# Mutations in a nanobody designed against a Burkholderiales cupin

Target, a cupin from Burkholderiales: MNMIKKSWTDLSAESISEEAIRALHRPQENFKIYVNTYEAGASVPAKAGHAFVLYVLAGSCKISGDGKEVALSAAEWISLEKGAYTFDVVGNEDLKLVKVFSLS

Starting nanobody (VHH): EVQLVESGGGLVQPGGSLRLSCTTSTSVLSLVQVGWYRQAPGKQRELVASIMFYGKADYADSMKGRFTISRDNARNTVFLEMNNLTTEDTAVYYCNAEKLLRDYTYADYWGQGTQVTVSS

Modelled complex:
């Protein structure tokens, strides 16, 4: 599994937002979309049963899984395979993120 | 303005293989979706394959298993590998790309097309 992050600014000159993310994942009934906020300093285990796309709206985190890790901050995103992950909130800001799962 | 240039078309025998390329004038990372369409004489343009910015590829049912779409982000190029070609695959193949605009609508861009001819 390769954990290669991308920048929102490659896709759009507009600030990242839930609205823009939903516009990118059409038709929306084919996706399940979650918006989460985690406090600064949190370490959150998560198990994803399907591949998903993750966007950071605010804050920063380190994502660990399968012996690999990647750091993301606001306006960065990544496509991840199903698997077990740990999300560590980095820095003094709360982490706000959007996860998009394809239902097909 | 996004310009798309197709290449790799030509004459091939039935059962043969061909690889089409679509080179984009802007980074492929800025494109929400890149896809291949084809149009045979007297027929409507039809989707062949597309790939989303997050890596998911979709294929028309008749192309599954024979065609593969992929991209090379460093070269701003999207490929269509076509295998086990038949005369029914003869068409002009067009590259299409979608880009997200400020108002969260999409702009479509099209290449000039490249001819694929499958003939004995």
């Amino acid at each position: 599994m390769n954990m290669i992050k991308k920048s929102w600014t490659d896709l759009s000159a507009e600030s990242i937002s839930e609205e823009a993310i939903r516009a990118l994942h059409r038709p929306q009934e084919n996706f399940k979309i979650y918006v989460n906020t985690y406090e600064a300093g949190a370490s959150v285990p998560a198990k994803a049963g399907h591949a998903f796309v993750l966007y950071v709206l605010a804050g920063s985190c380190k994502i660990s899984g399968d012996g690999k890790e990647v750091a993301l901050s606001a306006a960065e995103w990544i496509s991840l395979e199903k698997g077990a992950y740990t999300f560590d909130v980095v820095g003094n800001e709360d982490l706000k993120l959007v996860k998009v799962f394809s239902l097909s | 303005e996004v310009q798309l240039v197709e290449s790799g078309g030509g004459l091939v025998q039935p059962g043969g293989s061909l690889r089409l390329s679509c080179t984009t004038s802007t980074s492929v990372l800025s494109l929400v979706q890149v896809g291949w369409y084809r149009q045979a004489p007297g027929k409507q343009r039809e989707l062949v394959a597309s790939i989303m910015f997050y890596g998911k590829a979709d294929y028309a049912d008749s192309m599954k298993g024979r065609f593969t779409i992929s991209r090379d982000n460093a070269r701003n190029t999207v490929f269509l590998e076509m295998n086990n070609l038949t005369t029914e695959d003869t068409a002009v193949y067009y590259c299409n790309a979608e880009k997200l605009l400020r108002d969260y609508t999409y702009a479509d861009y099209w290449g000039q097309g490249t001819q694929v001819t499958v003939s004995s």

All structures and binding outcomes here come from computation, not experiment. Residues are numbered sequentially along each chain, without an antibody numbering scheme.

The modelled site spans helices and neighbouring strands of the target. Binder Val32 (CDR1), Phe53 (CDR2) and Leu100 (CDR3) gather around target Leu24, while binder Phe53 and Tyr54 reach the strands near target Trp77. Other CDR3 residues lie against target Glu14, Glu19, Ala20 and Arg26. Each variant is built on and compared with the working design, the best so far, which is initially the starting nanobody.

## 1. Tyr106 to Leu

Mutating CDR3 Tyr106 to Leu has a positive predicted effect. The tyrosine rests against target Arg26 and hydrogen-bonds to the backbone of target Ala23, whereas leucine only grazes target Leu24. The tyrosine's interactions thus appear dispensable, although the contacts do not explain the gain. Leu106 enters the working design.

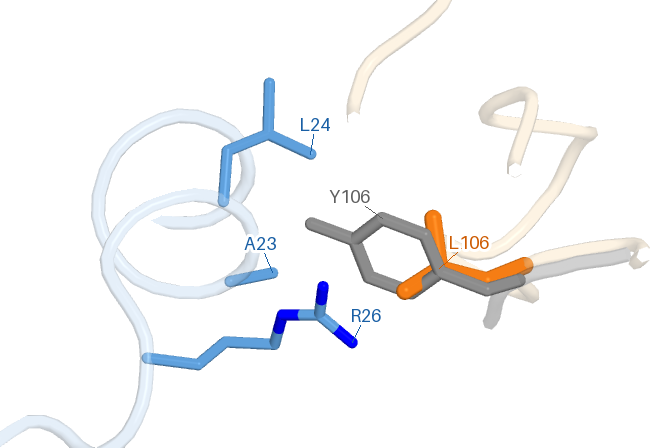
Tyr106 to Leu, with the old side chain gray, the new one orange, and target Ala23, Leu24 and Arg26 blue. Throughout, dashed lines are the polar contacts of just the one model drawn; the description keeps to bonds found in a majority of the models.

## 2. Tyr104 to Leu

For Tyr104 to Leu, also in CDR3, the predicted effect is strongly negative. The ring lies against Glu19 and Ala20 on a target helix, and with leucine the nanobody cannot be placed reliably. There are therefore no new contacts to show why leucine is unfavorable in this particular sequence. The working design is unchanged.

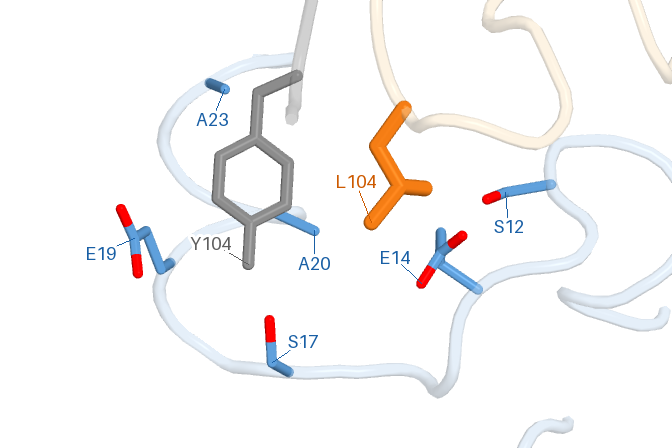
Tyr104 to Leu, overlaid on the earlier pose near target Glu14, Glu19, Ala20 and Ala23.

## 3. Ser30 to Arg and Gln33 to Phe

Two CDR1 mutations, Ser30 to Arg and Gln33 to Phe, together have a large negative predicted effect. Serine brushes target Asp10 and Leu11, and arginine adds only a faint contact with target Thr9, forming no salt bridge. Position 33 has no consistent target contact before or after. Elsewhere, binder Phe53 gains packing against target Tyr55. These changes neither explain the loss nor single out one mutation, and both are dropped.

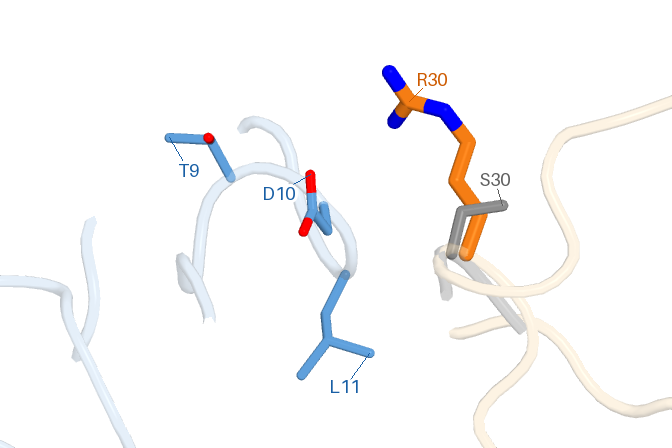
Ser30 to Arg beside target Thr9, Asp10 and Leu11.

## 4. Ala57 to Ile and Leu106 to Gly

When Ala57 to Ile in CDR2 is paired with Leu106 to Gly in CDR3, the predicted effect is sharply negative. Ala57 makes no lasting target contact and Leu106 only skims target Leu24, yet the variant has no dependable pose. Glycine may loosen CDR3, or isoleucine may crowd CDR2, but the two cannot be separated here. Neither is kept.

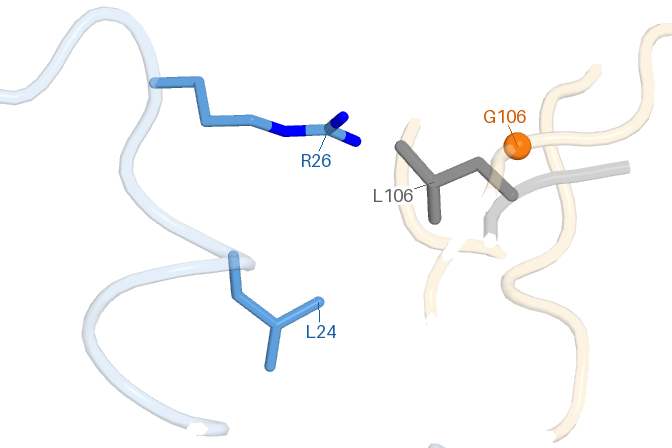
Leu106 to Gly with target Leu24 and Arg26.

## 5. Tyr54 to Ser

Replacing CDR2 Tyr54 with Ser has a strongly negative predicted effect. The tyrosine sits against target His25 and Val53, and without it no clear binding arrangement emerges. Serine retains a hydroxyl group but is probably too small to cover the same surface. Tyr54 stays.

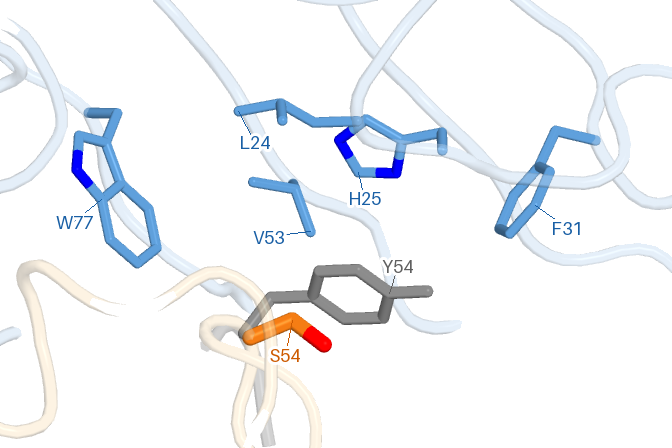
Tyr54 to Ser, superimposed on the earlier pose near target His25, Phe31, Val53 and Trp77.

## 6. Val28 to Ile

The predicted effect of Val28 to Ile in CDR1 is essentially neutral. Neither side chain engages the target consistently, so the extra carbon probably has little to act on. A backbone hydrogen bond appears from binder Tyr54 to target Ser79, with no evident net benefit. The working design retains Val28.

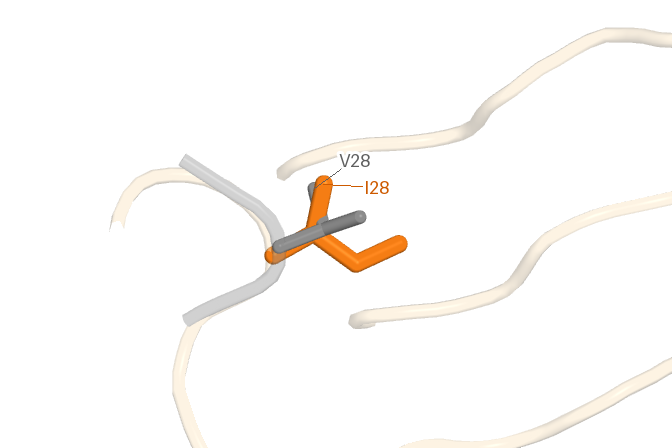
Val28 to Ile, with no target residue near enough to be drawn.

## 7. Val34 to Leu and Glu98 to Lys

Combining Val34 to Leu in CDR1 with Glu98 to Lys in CDR3 gives a positive predicted effect. Neither position holds a stable target contact before or after, so the benefit appears indirect. Leucine could fill the nanobody's interior differently, and the charge reversal could alter loop shape or longer-range electrostatics. Neither mutation is tested alone, and both join Leu106 in the working design.

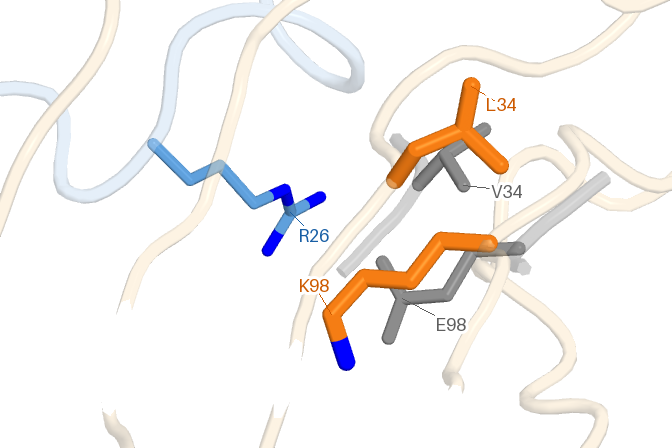
Val34 to Leu and Glu98 to Lys, shown with target Arg26.

## 8. Phe53 to Gly

With CDR2 Phe53 mutated to Gly, the predicted effect is heavily negative. The phenyl ring bridges the target's helical Leu11 and Leu24 and its strand residue Trp77, whereas the glycine variant has no trustworthy placement. Removing the side chain probably leaves this hydrophobic patch uncovered and makes the loop more flexible. Phe53 is retained.

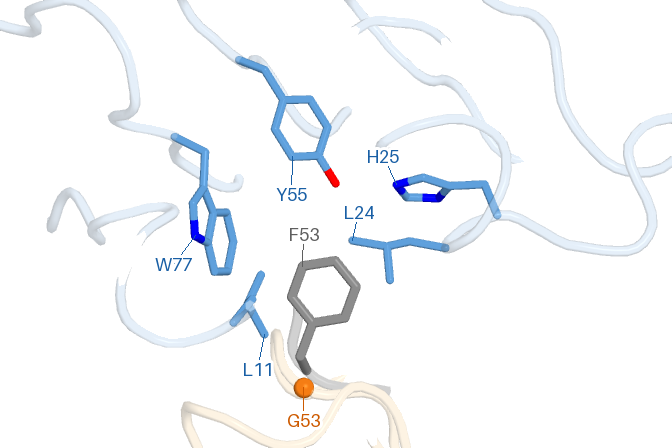
Phe53 to Gly, overlaid on the earlier pose among target Leu11, Leu24, Tyr55 and Trp77.

## 9. Leu100 to Val

Shortening CDR3 Leu100 to Val produces a large negative predicted effect. Leucine presses against target Leu24, and with valine the position of the nanobody becomes uncertain. Valine is also hydrophobic, so its shorter reach or its branching next to the backbone is the likelier cause. The mutation is discarded.

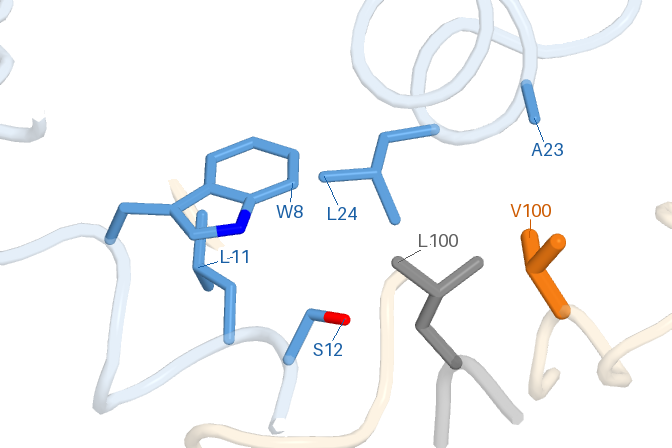
Leu100 to Val near target Trp8, Leu11, Ala23 and Leu24.

## 10. Leu100 to Ile

The predicted effect of Leu100 to Ile is also strongly negative. In place of the leucine contact with target Leu24, there is again no reliable complex. Isoleucine matches leucine in size but, like valine, branches at the beta carbon. Together, the two variants suggest that side-chain shape matters here, either for packing or for loop conformation. Leu100 remains.

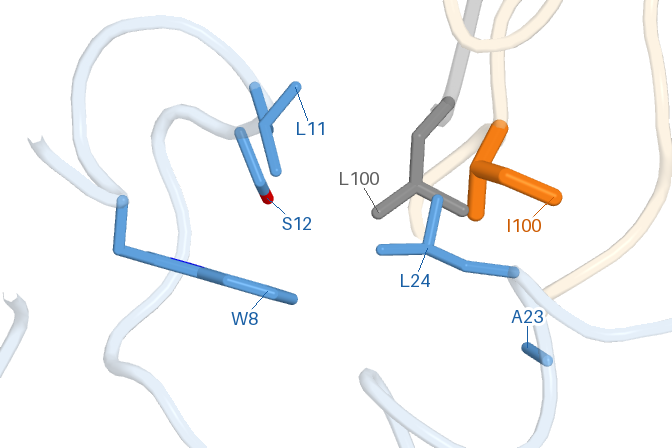
Leu100 to Ile near target Trp8, Leu11, Ala23 and Leu24.

## 11. Tyr54 to Gln

Changing CDR2 Tyr54 to Gln has a sharply negative predicted effect. In the working design the ring contacts target His25, Val53 and Trp77, while the variant yields no convincing pose. Glutamine reaches further than serine, but its flexible, polar side chain is probably a poor substitute for a flat ring on this largely nonpolar surface. It is not adopted.

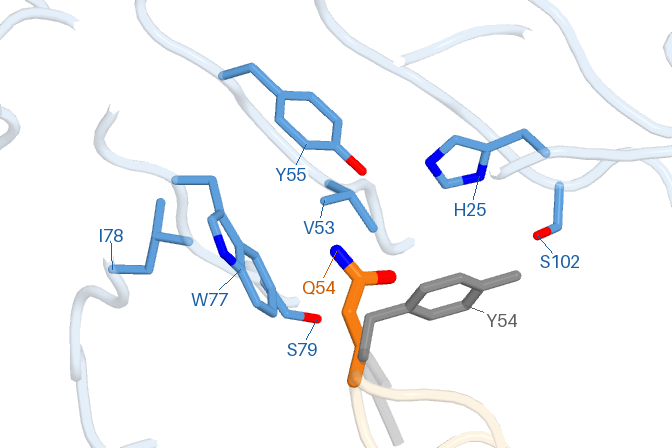
Tyr54 to Gln, superimposed on the earlier pose near target His25, Val53, Trp77 and Ser79.

## 12. Tyr54 to Leu

For Tyr54 to Leu, the predicted effect is large and negative. The nanobody takes a different pose, in which position 54 leaves target His25, Val53 and Trp77. Leucine instead lies against target Glu14, Glu19 and Ala20, with a backbone hydrogen bond to Glu14. Hydrophobic character alone thus seems insufficient to hold the original arrangement. The working design keeps Tyr54.

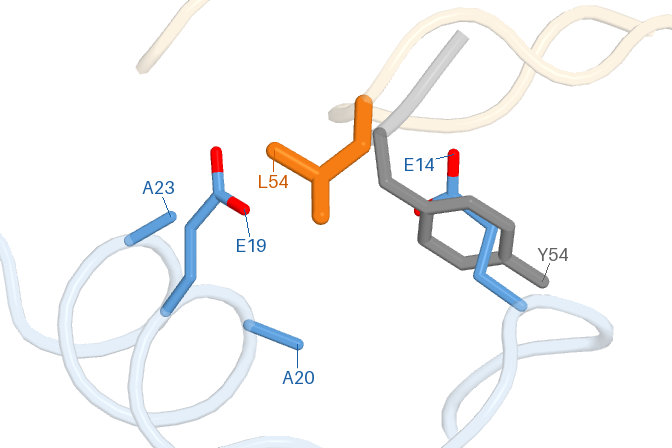
Tyr54 to Leu, with the earlier binder laid onto the new pose beside target Glu14, Glu19, Ala20 and Ala23.

## 13. Lys56 to Leu

Mutating CDR2 Lys56 to Leu leaves the prediction about unchanged. Lysine donates a hydrogen bond to the backbone of target Ser104, whereas leucine makes only a glancing contact with target Ser102. That bond, at the very end of the target chain, probably contributes little. With no gain from the mutation, Lys56 stays.

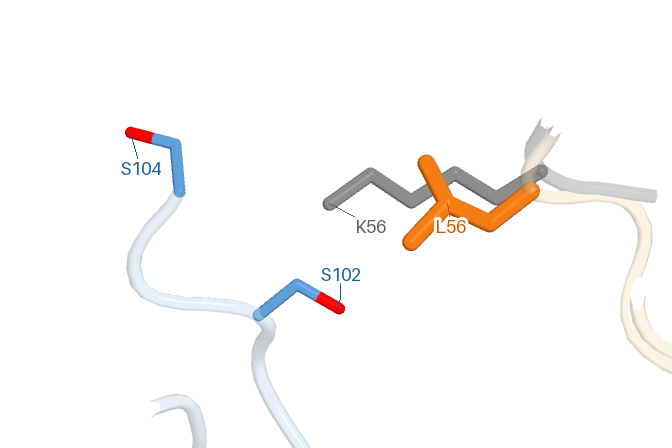
Lys56 to Leu beside target Ser102 and Ser104.

## 14. Val32 to Leu

Enlarging CDR1 Val32 to Leu has a strongly negative predicted effect. Valine fits against target Leu24, and the leucine variant cannot be positioned with confidence. Because binder Phe53 and Leu100 meet the same target residue, there may be no room for a longer side chain. Val32 is kept.

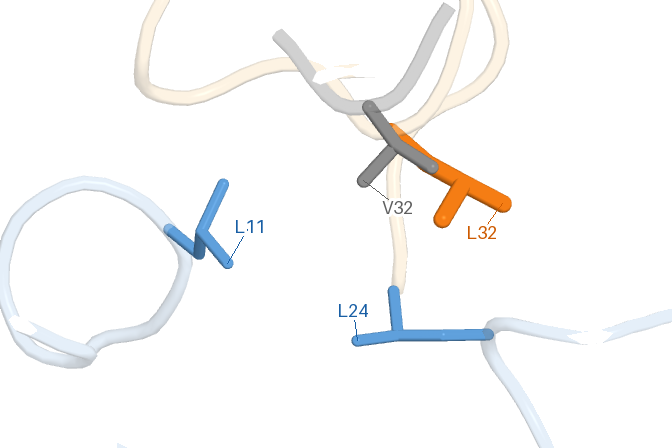
Val32 to Leu with target Leu11 and Leu24.

## 15. Tyr104 to Leu

When Tyr104 to Leu is made in the current working design, the predicted effect is positive. Leucine covers target Glu19 and Ala20 as the tyrosine does, and its nonpolar side chain plausibly suits the alanine methyl group and the aliphatic part of the glutamate.

The same mutation is strongly negative in variant 2, which differs only in lacking Leu34 and Lys98. One or both may help position CDR3 so that leucine fits, although the contacts do not reveal how. Leu104 is carried forward.

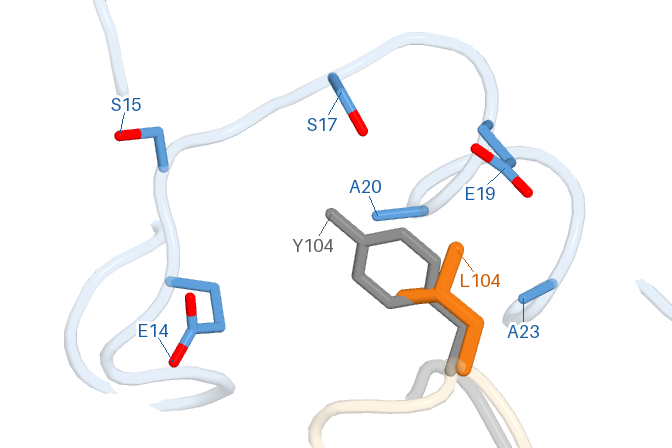
Tyr104 to Leu near target Glu14, Glu19, Ala20 and Ala23.

## 16. Leu104 to Gly

The predicted effect of Leu104 to Gly is heavily negative. The side chain that meets target Glu19 and Ala20 is removed, and no well-defined pose remains. Although this CDR3 position can do without a ring, it appears to need some bulk, or a backbone less flexible than glycine allows. Leu104 stays in the working design.

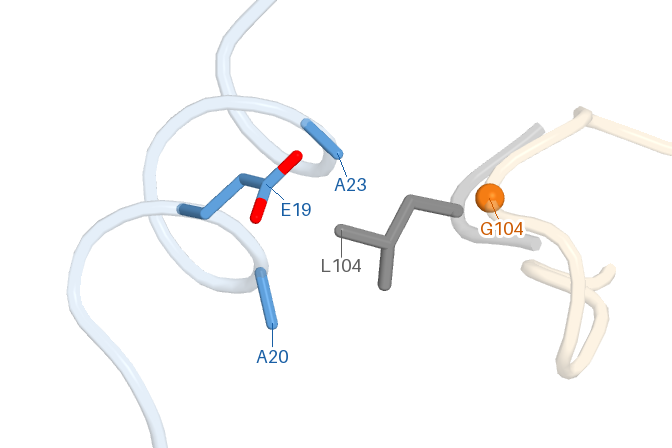
Leu104 to Gly, overlaid on the earlier pose beside target Glu19, Ala20 and Ala23.

## 17. Leu31 to Tyr and Tyr54 to Val

Leu31 to Tyr in CDR1 and Tyr54 to Val in CDR2 jointly have a large negative predicted effect. Beforehand, Leu31 lightly touches target Leu11 and Tyr54 rests on target His25, Val53 and Trp77. Afterwards, the nanobody has no reliable placement. Loss of the ring at position 54 would fit the other variants there, but a contribution from Tyr31 cannot be excluded. Both mutations are dropped.

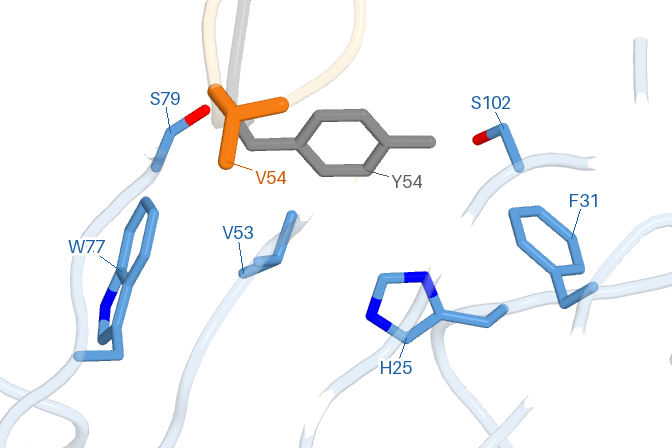
Tyr54 to Val, superimposed on the earlier pose near target His25, Phe31, Val53 and Trp77.

## 18. Leu29 to Met and Ser30 to Leu

For the CDR1 pair Leu29 to Met and Ser30 to Leu, the predicted effect is strongly negative. Leu29 sits against target Asp10, whereas methionine only brushes target Lys6, Asp10 and Leu11. Position 30 moves from faint contacts with target Asp10 and Leu11 to packing against Asp10, with a hydrogen bond between the two backbones. The new interactions may not compensate for losing Leu29, but the two mutations cannot be judged separately. Neither is retained.

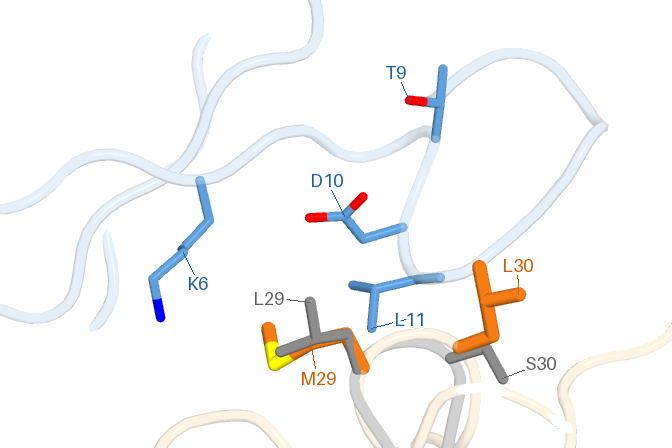
Leu29 to Met and Ser30 to Leu beside target Lys6, Thr9, Asp10 and Leu11.

## Final design

The best design overall is variant 15: EVQLVESGGGLVQPGGSLRLSCTTSTSVLSLVQLGWYRQAPGKQRELVASIMFYGKADYADSMKGRFTISRDNARNTVFLEMNNLTTEDTAVYYCNAKKLLRDLTLADYWGQGTQVTVSS

It carries Val34 to Leu, Glu98 to Lys, Tyr104 to Leu and Tyr106 to Leu. Relative to the starting nanobody, the combined predicted effect is strongly positive, and the interface is modelled with confidence.

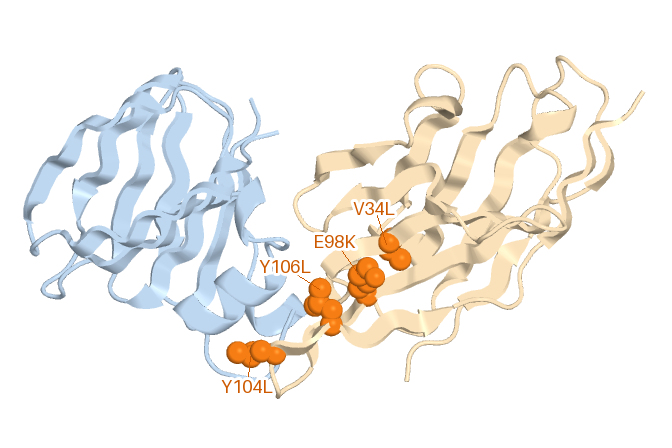
The whole final complex, with the target pale blue, the binder pale orange, and side chains that differ from the start as orange spheres.

## What this target wants from a binder

The predictions favor a closely fitted hydrophobic cluster around target Leu24. The binder supplies a compact valine at position 32, a phenylalanine at 53 that also reaches target Leu11 and Trp77, and a leucine at 100 that also meets target Trp8 in the final design. Next to this cluster, tyrosine at binder position 54 covers target His25, Val53 and Trp77 and is preferred over every replacement tried.

Around this core, the favored design keeps binder Leu29 against target Asp10 and a salt bridge from binder Arg102 to target Glu14, although no variant isolates either. Leucine is preferred to tyrosine at binder position 106. At binder position 104, facing target Glu19 and Ala20, that preference appears only with Leu34 and Lys98 present.

The predictions argue against glycine at binder positions 53 and 104, beta-branched residues at 100, a longer side chain at 32, and loss of the aromatic ring at 54. Near target Leu24, even an exchange between similar hydrophobic residues can carry a large predicted cost.